Target, a ketopantoate reductase family protein from Bacillota (possibly a single domain of it): MRILIYGAGVIGSLYAVLLKEAGYDTTIYARGHRLEALQNQGLLYKKNNIIKKVDIKVIDYLQDNDIYDFIFSLSL

Starting binder, a 116-residue nanobody (VHH): QVQLQESGGGLVQAGGSLRLSCVASGRTISNDMMVWFRQAPGKERKFVAAIFDGRIVYAESVKGRFTISRDNAKNTVHLQMNSLKPEDTAVYYCHSLSFGYLSNYWGKGTQVTVSS

A model of the two together, with the target as the first chain:
């Protein structure tokens, strides 16, 4: 199952962490400074006062042939 | 803490039907993303169907034959499996994801065997 998180804010990042750590094929859509941060550093989050990194696929646009089974639209 | 219990598996002839149930205890799953997976011997676990927030998705191999549904009154998710084929033979697992609790739980699985 291919999952897209459309939006890389606080909520979208939490969804992506849960889904990726649960073993789902997860991609996050991001733009601007957030895109650069995700590409350079990965998805960082804090658990038990430890900074953890989740390696996640990041995209900045949707191609016509890029099909997802489930899309979480988590815009403001 | 959530416990998931699958049931309704068994041996069935090709073309037959089975109804799987996934009953949750410990917490209400009405707001969870609920997913059915299956695993054939020696193979990786594969997606079957998902339900979340009124949205339903099926794997292409089961579309039109399987129906996922939710019964919130019984804290249960079902998988109705019709027109069963030998390639549907697997252990079927239900999986819950709670975005509100940032937690996920797996059931223990139920065996489905489809004879030709």

Residues are numbered sequentially along each chain, not by an antibody scheme. Every structure below, and every gain, loss or tie in binding, was estimated by computation rather than measured.

The site on the target was largely hydrophobic. It comprised helical residues L14, Y15, L18, L19, E21 and A22, strand residues I3, F70 and F72, and loop residues M1, Y24 and D69.

In the starting model, the binder's CDR3 lay along the helical side of the site, while its CDR2 covered the area around target F70. Between them, CDR1 and the framework residues F37 and F47 met target M1 and Y24. Each trial was built on the best design so far, the incumbent, and compared with it.

## Trial 1: G100E

The predicted consequence of G100E was strengthened binding. This CDR3 position had no steady contact with the target as either glycine or glutamate, so the contacts did not explain the gain. Glutamate allows fewer backbone conformations than glycine and may have steadied the loop beside binder F99. The variant became the incumbent.

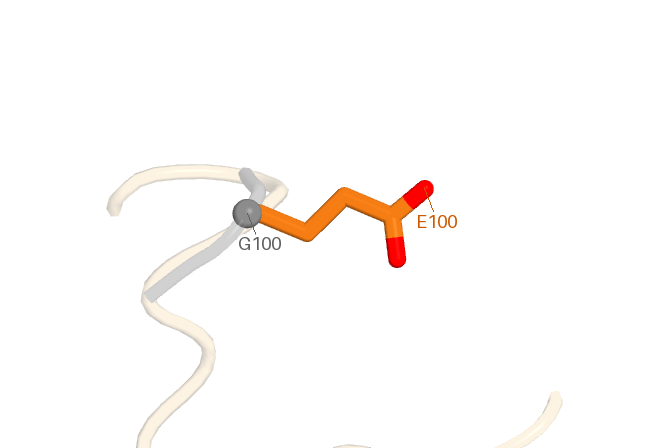
G100E, with no target residue near enough to draw; close-ups show the old side chain in gray, the new one in orange and target residues in blue. The close-ups each come from a single predicted structure, whose polar contacts are dashed; the description keeps to bonds found in a majority of the models.

## Trial 2: L97V+N104H

When L97V+N104H was introduced into the binder, predicted binding improved. Both positions lie in CDR3. In the incumbent, L97 had rested against target L18 and L19, whereas the shorter valine met L18 and Y24. H104 covered target A22, as the asparagine had. Elsewhere, binder M33 gained contact with target Y24 and lost F72.

A compact side chain at 97 may have let the binder settle more closely around target Y24, but neither replacement was tested alone. Both were carried forward.

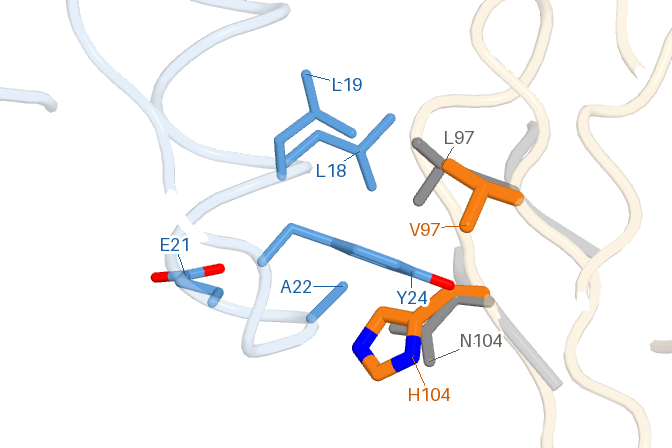
L97V+N104H with target L18, L19, E21, A22 and Y24.

## Trial 3: F99Y

With F99Y, predicted binding went down sharply. The binder's F99, in CDR3, had been nestled among target Y15, L18, L19 and F72, bridging the helix and a strand. The tyrosine variant could not be placed on the target with confidence. Tyrosine adds only a hydroxyl, which suggested that this greasy pocket lacked either room or a hydrogen-bond partner for it. The incumbent stayed.

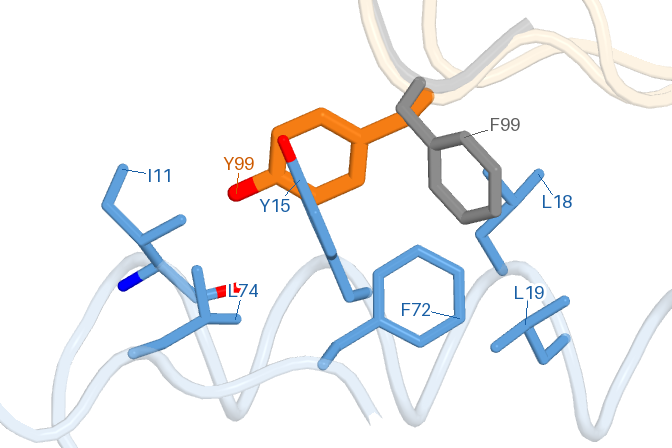
F99Y, laid onto the incumbent's pose, with target I11, Y15, L18, L19, F72 and L74.

## Trial 4: R55L+F99L

R55L+F99L greatly weakened predicted binding to the target. The modelled binder also took up a different pose. In CDR2, R55 had hydrogen-bonded to the backbone of target D69 and leaned on F70, but L55 lay against target L18 and E21. L99 kept only target L19 from the phenylalanine's pocket and otherwise met M1, I3, Y24 and F70.

The pair removed both a hydrogen-bond donor and an aromatic ring, and either loss could have unseated the binder. Neither replacement was kept.

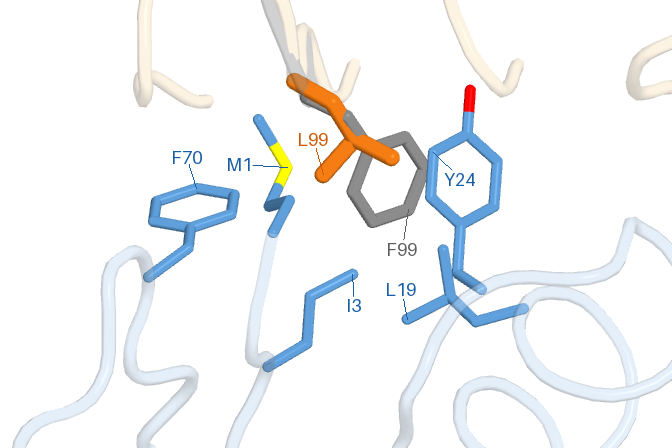
F99L, with the old binder laid onto the new pose, beside target M1, I3, L19, Y24 and F70.

## Trial 5: R55I+F99L

The computed consequence of R55I+F99L was much weaker binding. No reliable pose emerged, so there were no new contacts to read. Isoleucine, like leucine, cannot replace the hydrogen bond from binder R55 to target D69. Since F99L was again present, the effect of a nonpolar residue at 55 remained unresolved. The pair was dropped.

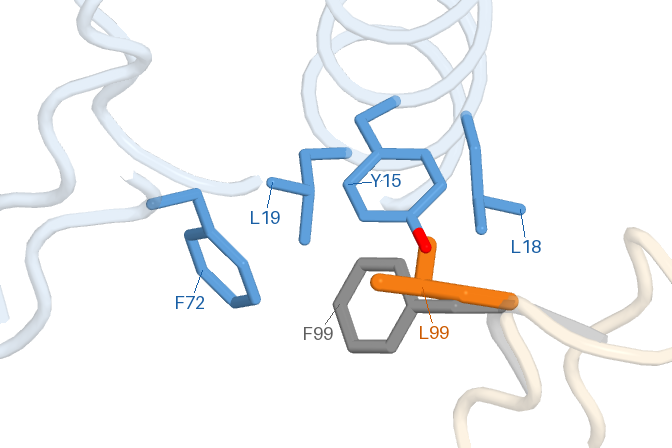
F99L, laid onto the incumbent's pose, with target Y15, L18, L19 and F72.

## Trial 6: L102F

When L102F was introduced, predicted binding stayed about the same. This CDR3 leucine had touched target L14, and the larger ring extended along the helix to V17 and L18 as well. Meanwhile, binder R55 moved its hydrogen bond from the backbone of target D69 to that of I71. The position apparently had room for more bulk, but the wider contact brought no clear benefit. L102 was retained.

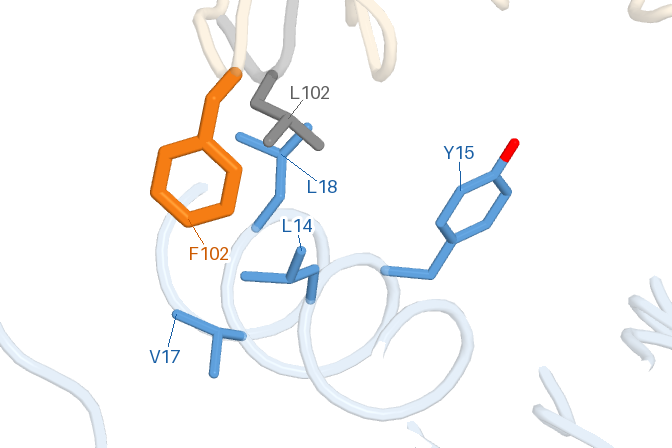
L102F with target L14, Y15, V17 and L18.

## Trial 7: R55K

With R55K, predicted binding essentially stayed put. Lysine reproduced both the hydrogen bond to the backbone of target D69 and the contact with F70, and binder L102 picked up target Y15. Both side chains offer a long aliphatic stem with a positive donor at its tip, which seemed sufficient here. The incumbent kept its arginine.

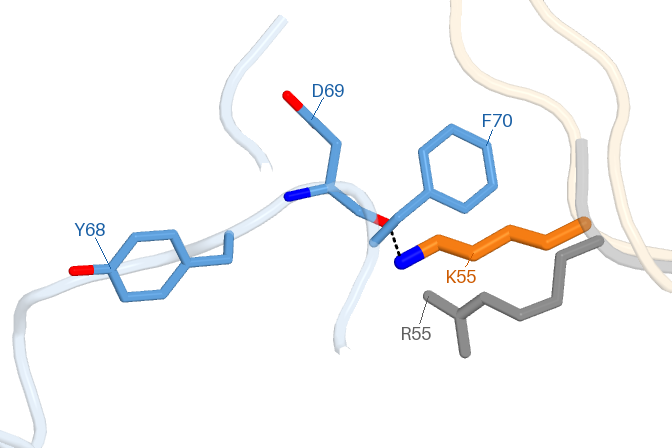
R55K with target Y68, D69 and F70.

## Trial 8: H95F

H95F severely weakened predicted binding to the target. At the base of CDR3, H95 had both stacked up against the surface of target Y24 and formed a hydrogen bond with it. The phenylalanine variant had no dependable pose. Phenylalanine keeps a ring but is larger and lacks histidine's nitrogens, so the lost hydrogen bond, crowding or both were plausible causes. H95 stayed.

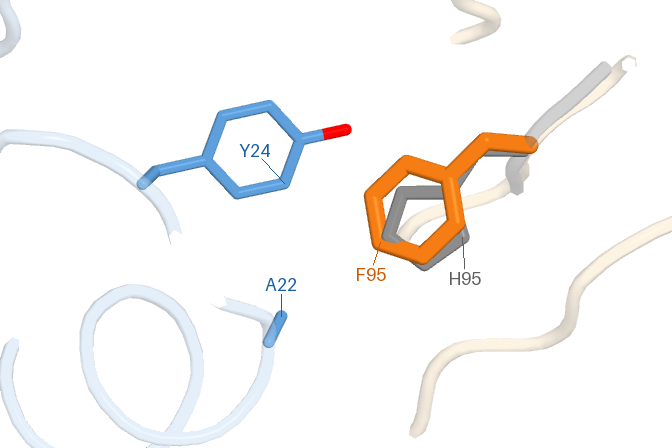
H95F, laid onto the incumbent's pose, with target A22 and Y24.

## Trial 9: S98H+F99L

The predicted consequence of S98H+F99L was a large loss of binding. Binder S98, in CDR3, had only grazed target L18, while its neighbour F99 filled the hydrophobic pocket. The variant's position on the target was uncertain. F99L had now accompanied a large loss with different partners, making it the likelier cause, although histidine at 98 could not be judged separately. Both were discarded.

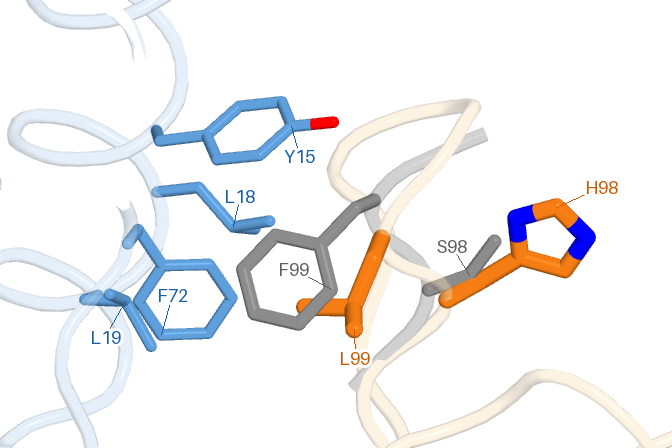
S98H+F99L, laid onto the incumbent's pose, with target Y15, L18, L19 and F72.

## Trial 10: F99V+S103R

When F99V+S103R was introduced, predicted binding weakened markedly. No trustworthy arrangement of the complex was found. Valine offers much less surface than phenylalanine to the pocket between target L18 and F72. Binder S103, also in CDR3, had just brushed target L18, so arginine brought bulk and charge near a nonpolar surface. This trial could not separate the two effects, and the incumbent stood.

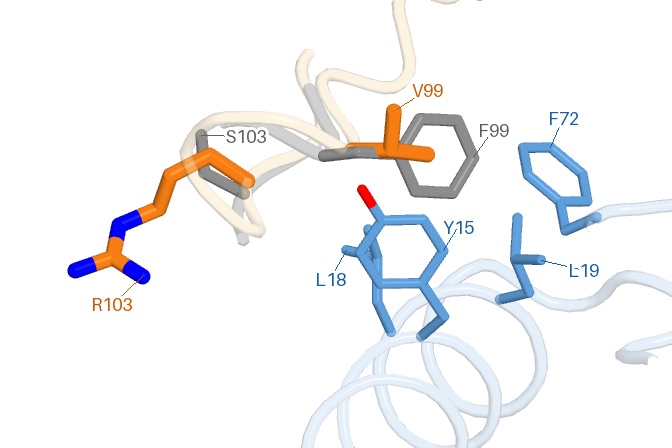
F99V+S103R with target Y15, L18, L19 and F72.

## Trial 11: V35F+F99L

With V35F+F99L, predicted binding fell steeply. Binder V35, in CDR1, had sat against target Y24, alongside binder F37 and H95. The variant yielded no convincing pose. A ring at 35 may have crowded that cluster, but the simultaneous loss of the ring at 99 confounded the result. Neither was carried forward.

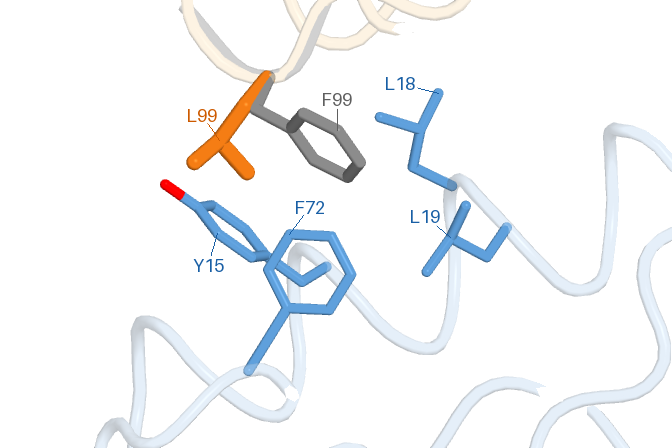
F99L, laid onto the incumbent's pose, with target Y15, L18, L19 and F72.

## Trial 12: V35Y

V35Y strongly weakened predicted binding to the target. Although binder F99 was intact this time, the variant again lacked a reliable pose. Valine had already reached target Y24, and a tyrosine probably needed space that the target's own ring occupied. Its hydroxyl may have added a cost for burying a polar group. V35 was retained.

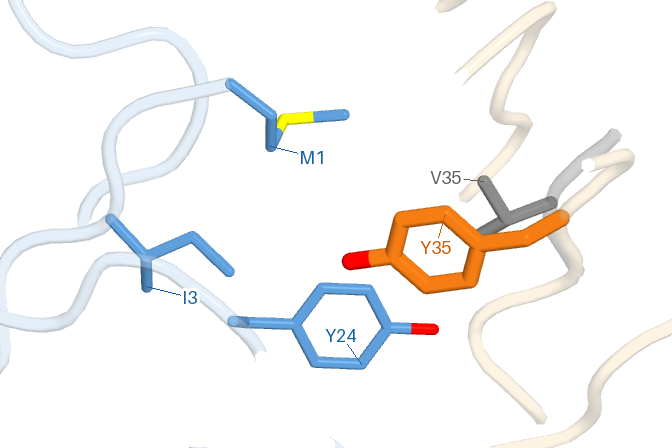
V35Y with target M1, I3 and Y24.

## Trial 13: V97F+H104M

The modelled consequence of V97F+H104M was far weaker binding. Binder V97 had fitted against target L18 and Y24, and H104 against A22, but the variant could not be confidently positioned. Leucine and valine had both been accommodated at 97, so a rigid ring may have exceeded the available space. The flexible, nonpolar methionine at 104 could also have contributed. The pair was rejected.

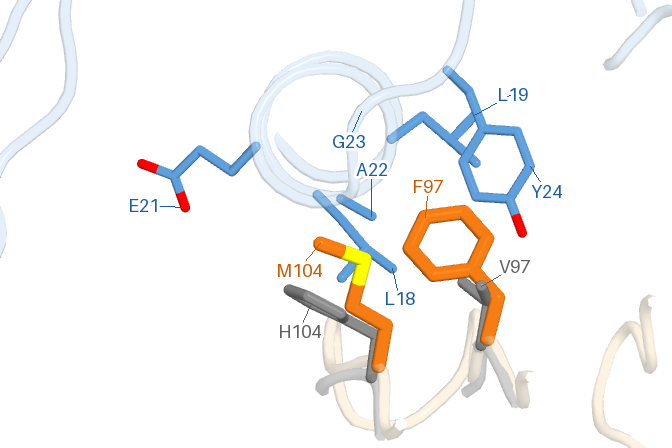
V97F+H104M, laid onto the incumbent's pose, with target L18, L19, E21, A22, G23 and Y24.

## Trial 14: F52L

When F52L was introduced, predicted binding changed little. In CDR2, leucine lay against target F70 and F72 just as phenylalanine had. These target rings seemed content with a sizeable hydrophobic partner, whether aromatic or not. With nothing gained, F52 stayed.

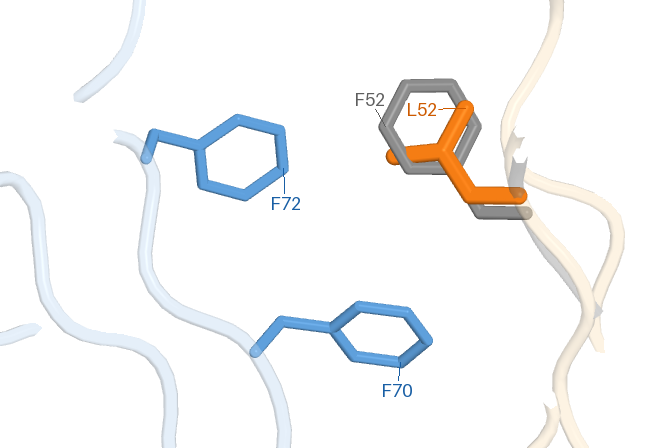
F52L with target F70 and F72.

## Trial 15: I56T

With I56T, predicted binding held roughly level. Neither residue at this CDR2 position made steady contact with the target, which probably explained the tolerance for a more polar side chain. Binder L102 gained contact with target Y15, as in trial 7, again without a clear benefit. The incumbent was unchanged.

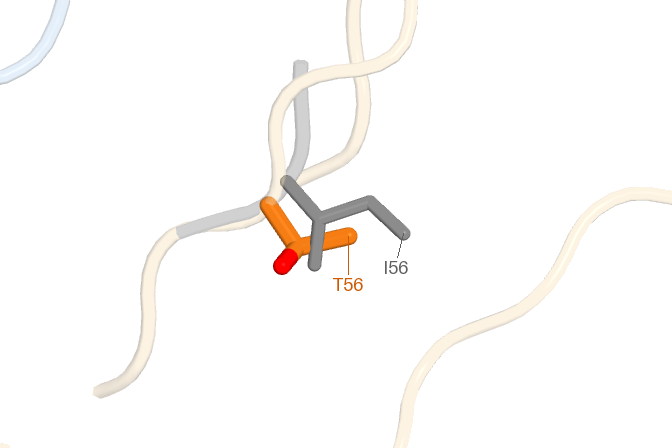
I56T, with no target residue near enough to draw.

## Trial 16: V57R

V57R strengthened predicted binding to the target. This CDR2 valine had touched target D69 and F70. Arginine kept both contacts and added a hydrogen bond to the backbone of D69, while binder R55 lost its own bond to that backbone. Binder L102 once more reached target Y15.

The hydrogen bond had thus changed hands. Position 57 may have offered better geometry for it, and the positive charge may have suited the nearby aspartate. The variant became the incumbent.

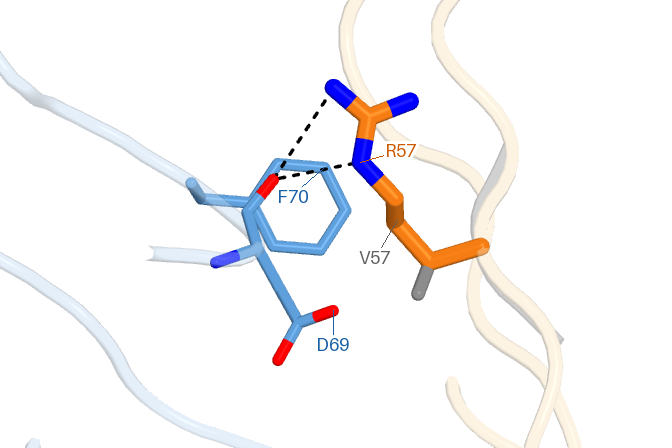
V57R with target D69 and F70.

## Trial 17: V35A+F52S

The predicted consequence of V35A+F52S was greatly weakened binding. A35 scarcely reached target Y24, and S52 kept target F70 but lost F72. Binder M33 also came away from target M1, and L102 from Y15. Shrinking both side chains probably left hydrophobic surface poorly covered, though the share due to each was unknown. Neither was kept.

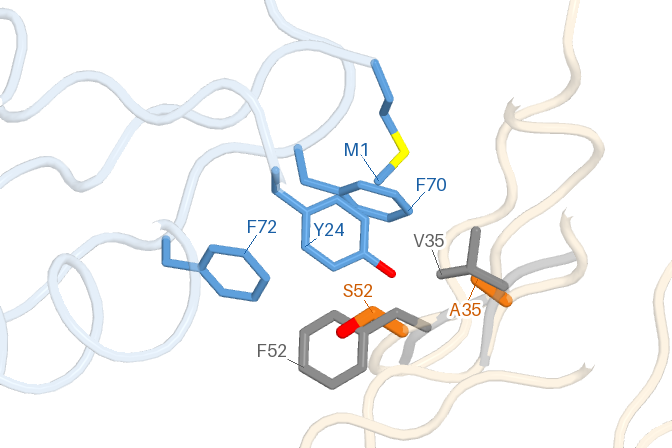
V35A+F52S with target M1, Y24, F70 and F72.

## Trial 18: F99V

When F99V was introduced alone, predicted binding dropped sharply. Valine touched target Y15, F72 and L74, and its backbone formed a hydrogen bond to Y15, but the phenylalanine's contacts with L18 and L19 were gone. The new hydrogen bond evidently did not make up for an underfilled pocket. Together with F99Y, this pointed to a need for phenylalanine's particular size, shape and nonpolar character. The incumbent stood.

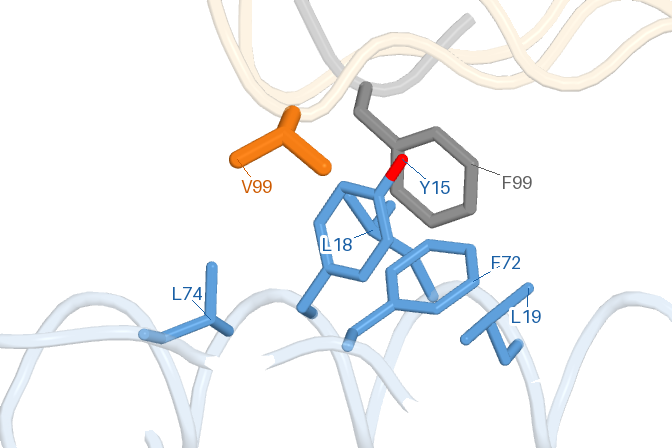
F99V with target Y15, L18, L19, F72 and L74.

## The final design

The best design came from trial 16 and carried V57R+L97V+G100E+N104H. Its predicted binding was far better than the starting nanobody's, and its interface was modelled with confidence.

Final sequence: QVQLQESGGGLVQAGGSLRLSCVASGRTISNDMMVWFRQAPGKERKFVAAIFDGRIRYAESVKGRFTISRDNAKNTVHLQMNSLKPEDTAVYYCHSVSFEYLSHYWGKGTQVTVSS

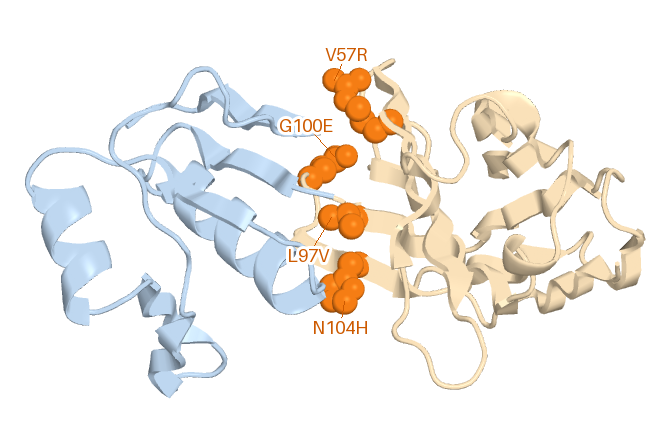
The final complex, with the target in pale blue, the binder in pale orange and side chains that differ from the start as orange spheres.

## What the target wanted

The predictions favored phenylalanine at binder position 99, filling the pocket of target Y15, L18, L19 and F72. Around target Y24, they favored a hydrogen-bonding histidine at binder 95 and compact valines at 35 and 97, supported by binder M33 and F37.

On the CDR2 side, they favored a sizeable hydrophobe at 52, either phenylalanine or leucine, against target F70 and F72. Arginine at 57 was preferred for reaching the backbone of target D69. Glutamate at 100 helped without steady contact, and histidine at 104 helped only as far as its pairing with L97V could show. Binder positions 55, 56 and 102 accepted lysine, threonine and phenylalanine, respectively, with little predicted change.

The predictions argued against shrinking binder F99 or adding a hydroxyl to it, exchanging H95 for a nonpolar ring, and putting tyrosine at 35. With less certainty, because the replacements came in pairs, they also disfavored phenylalanine at 35 or 97 and very small side chains at 35 and 52.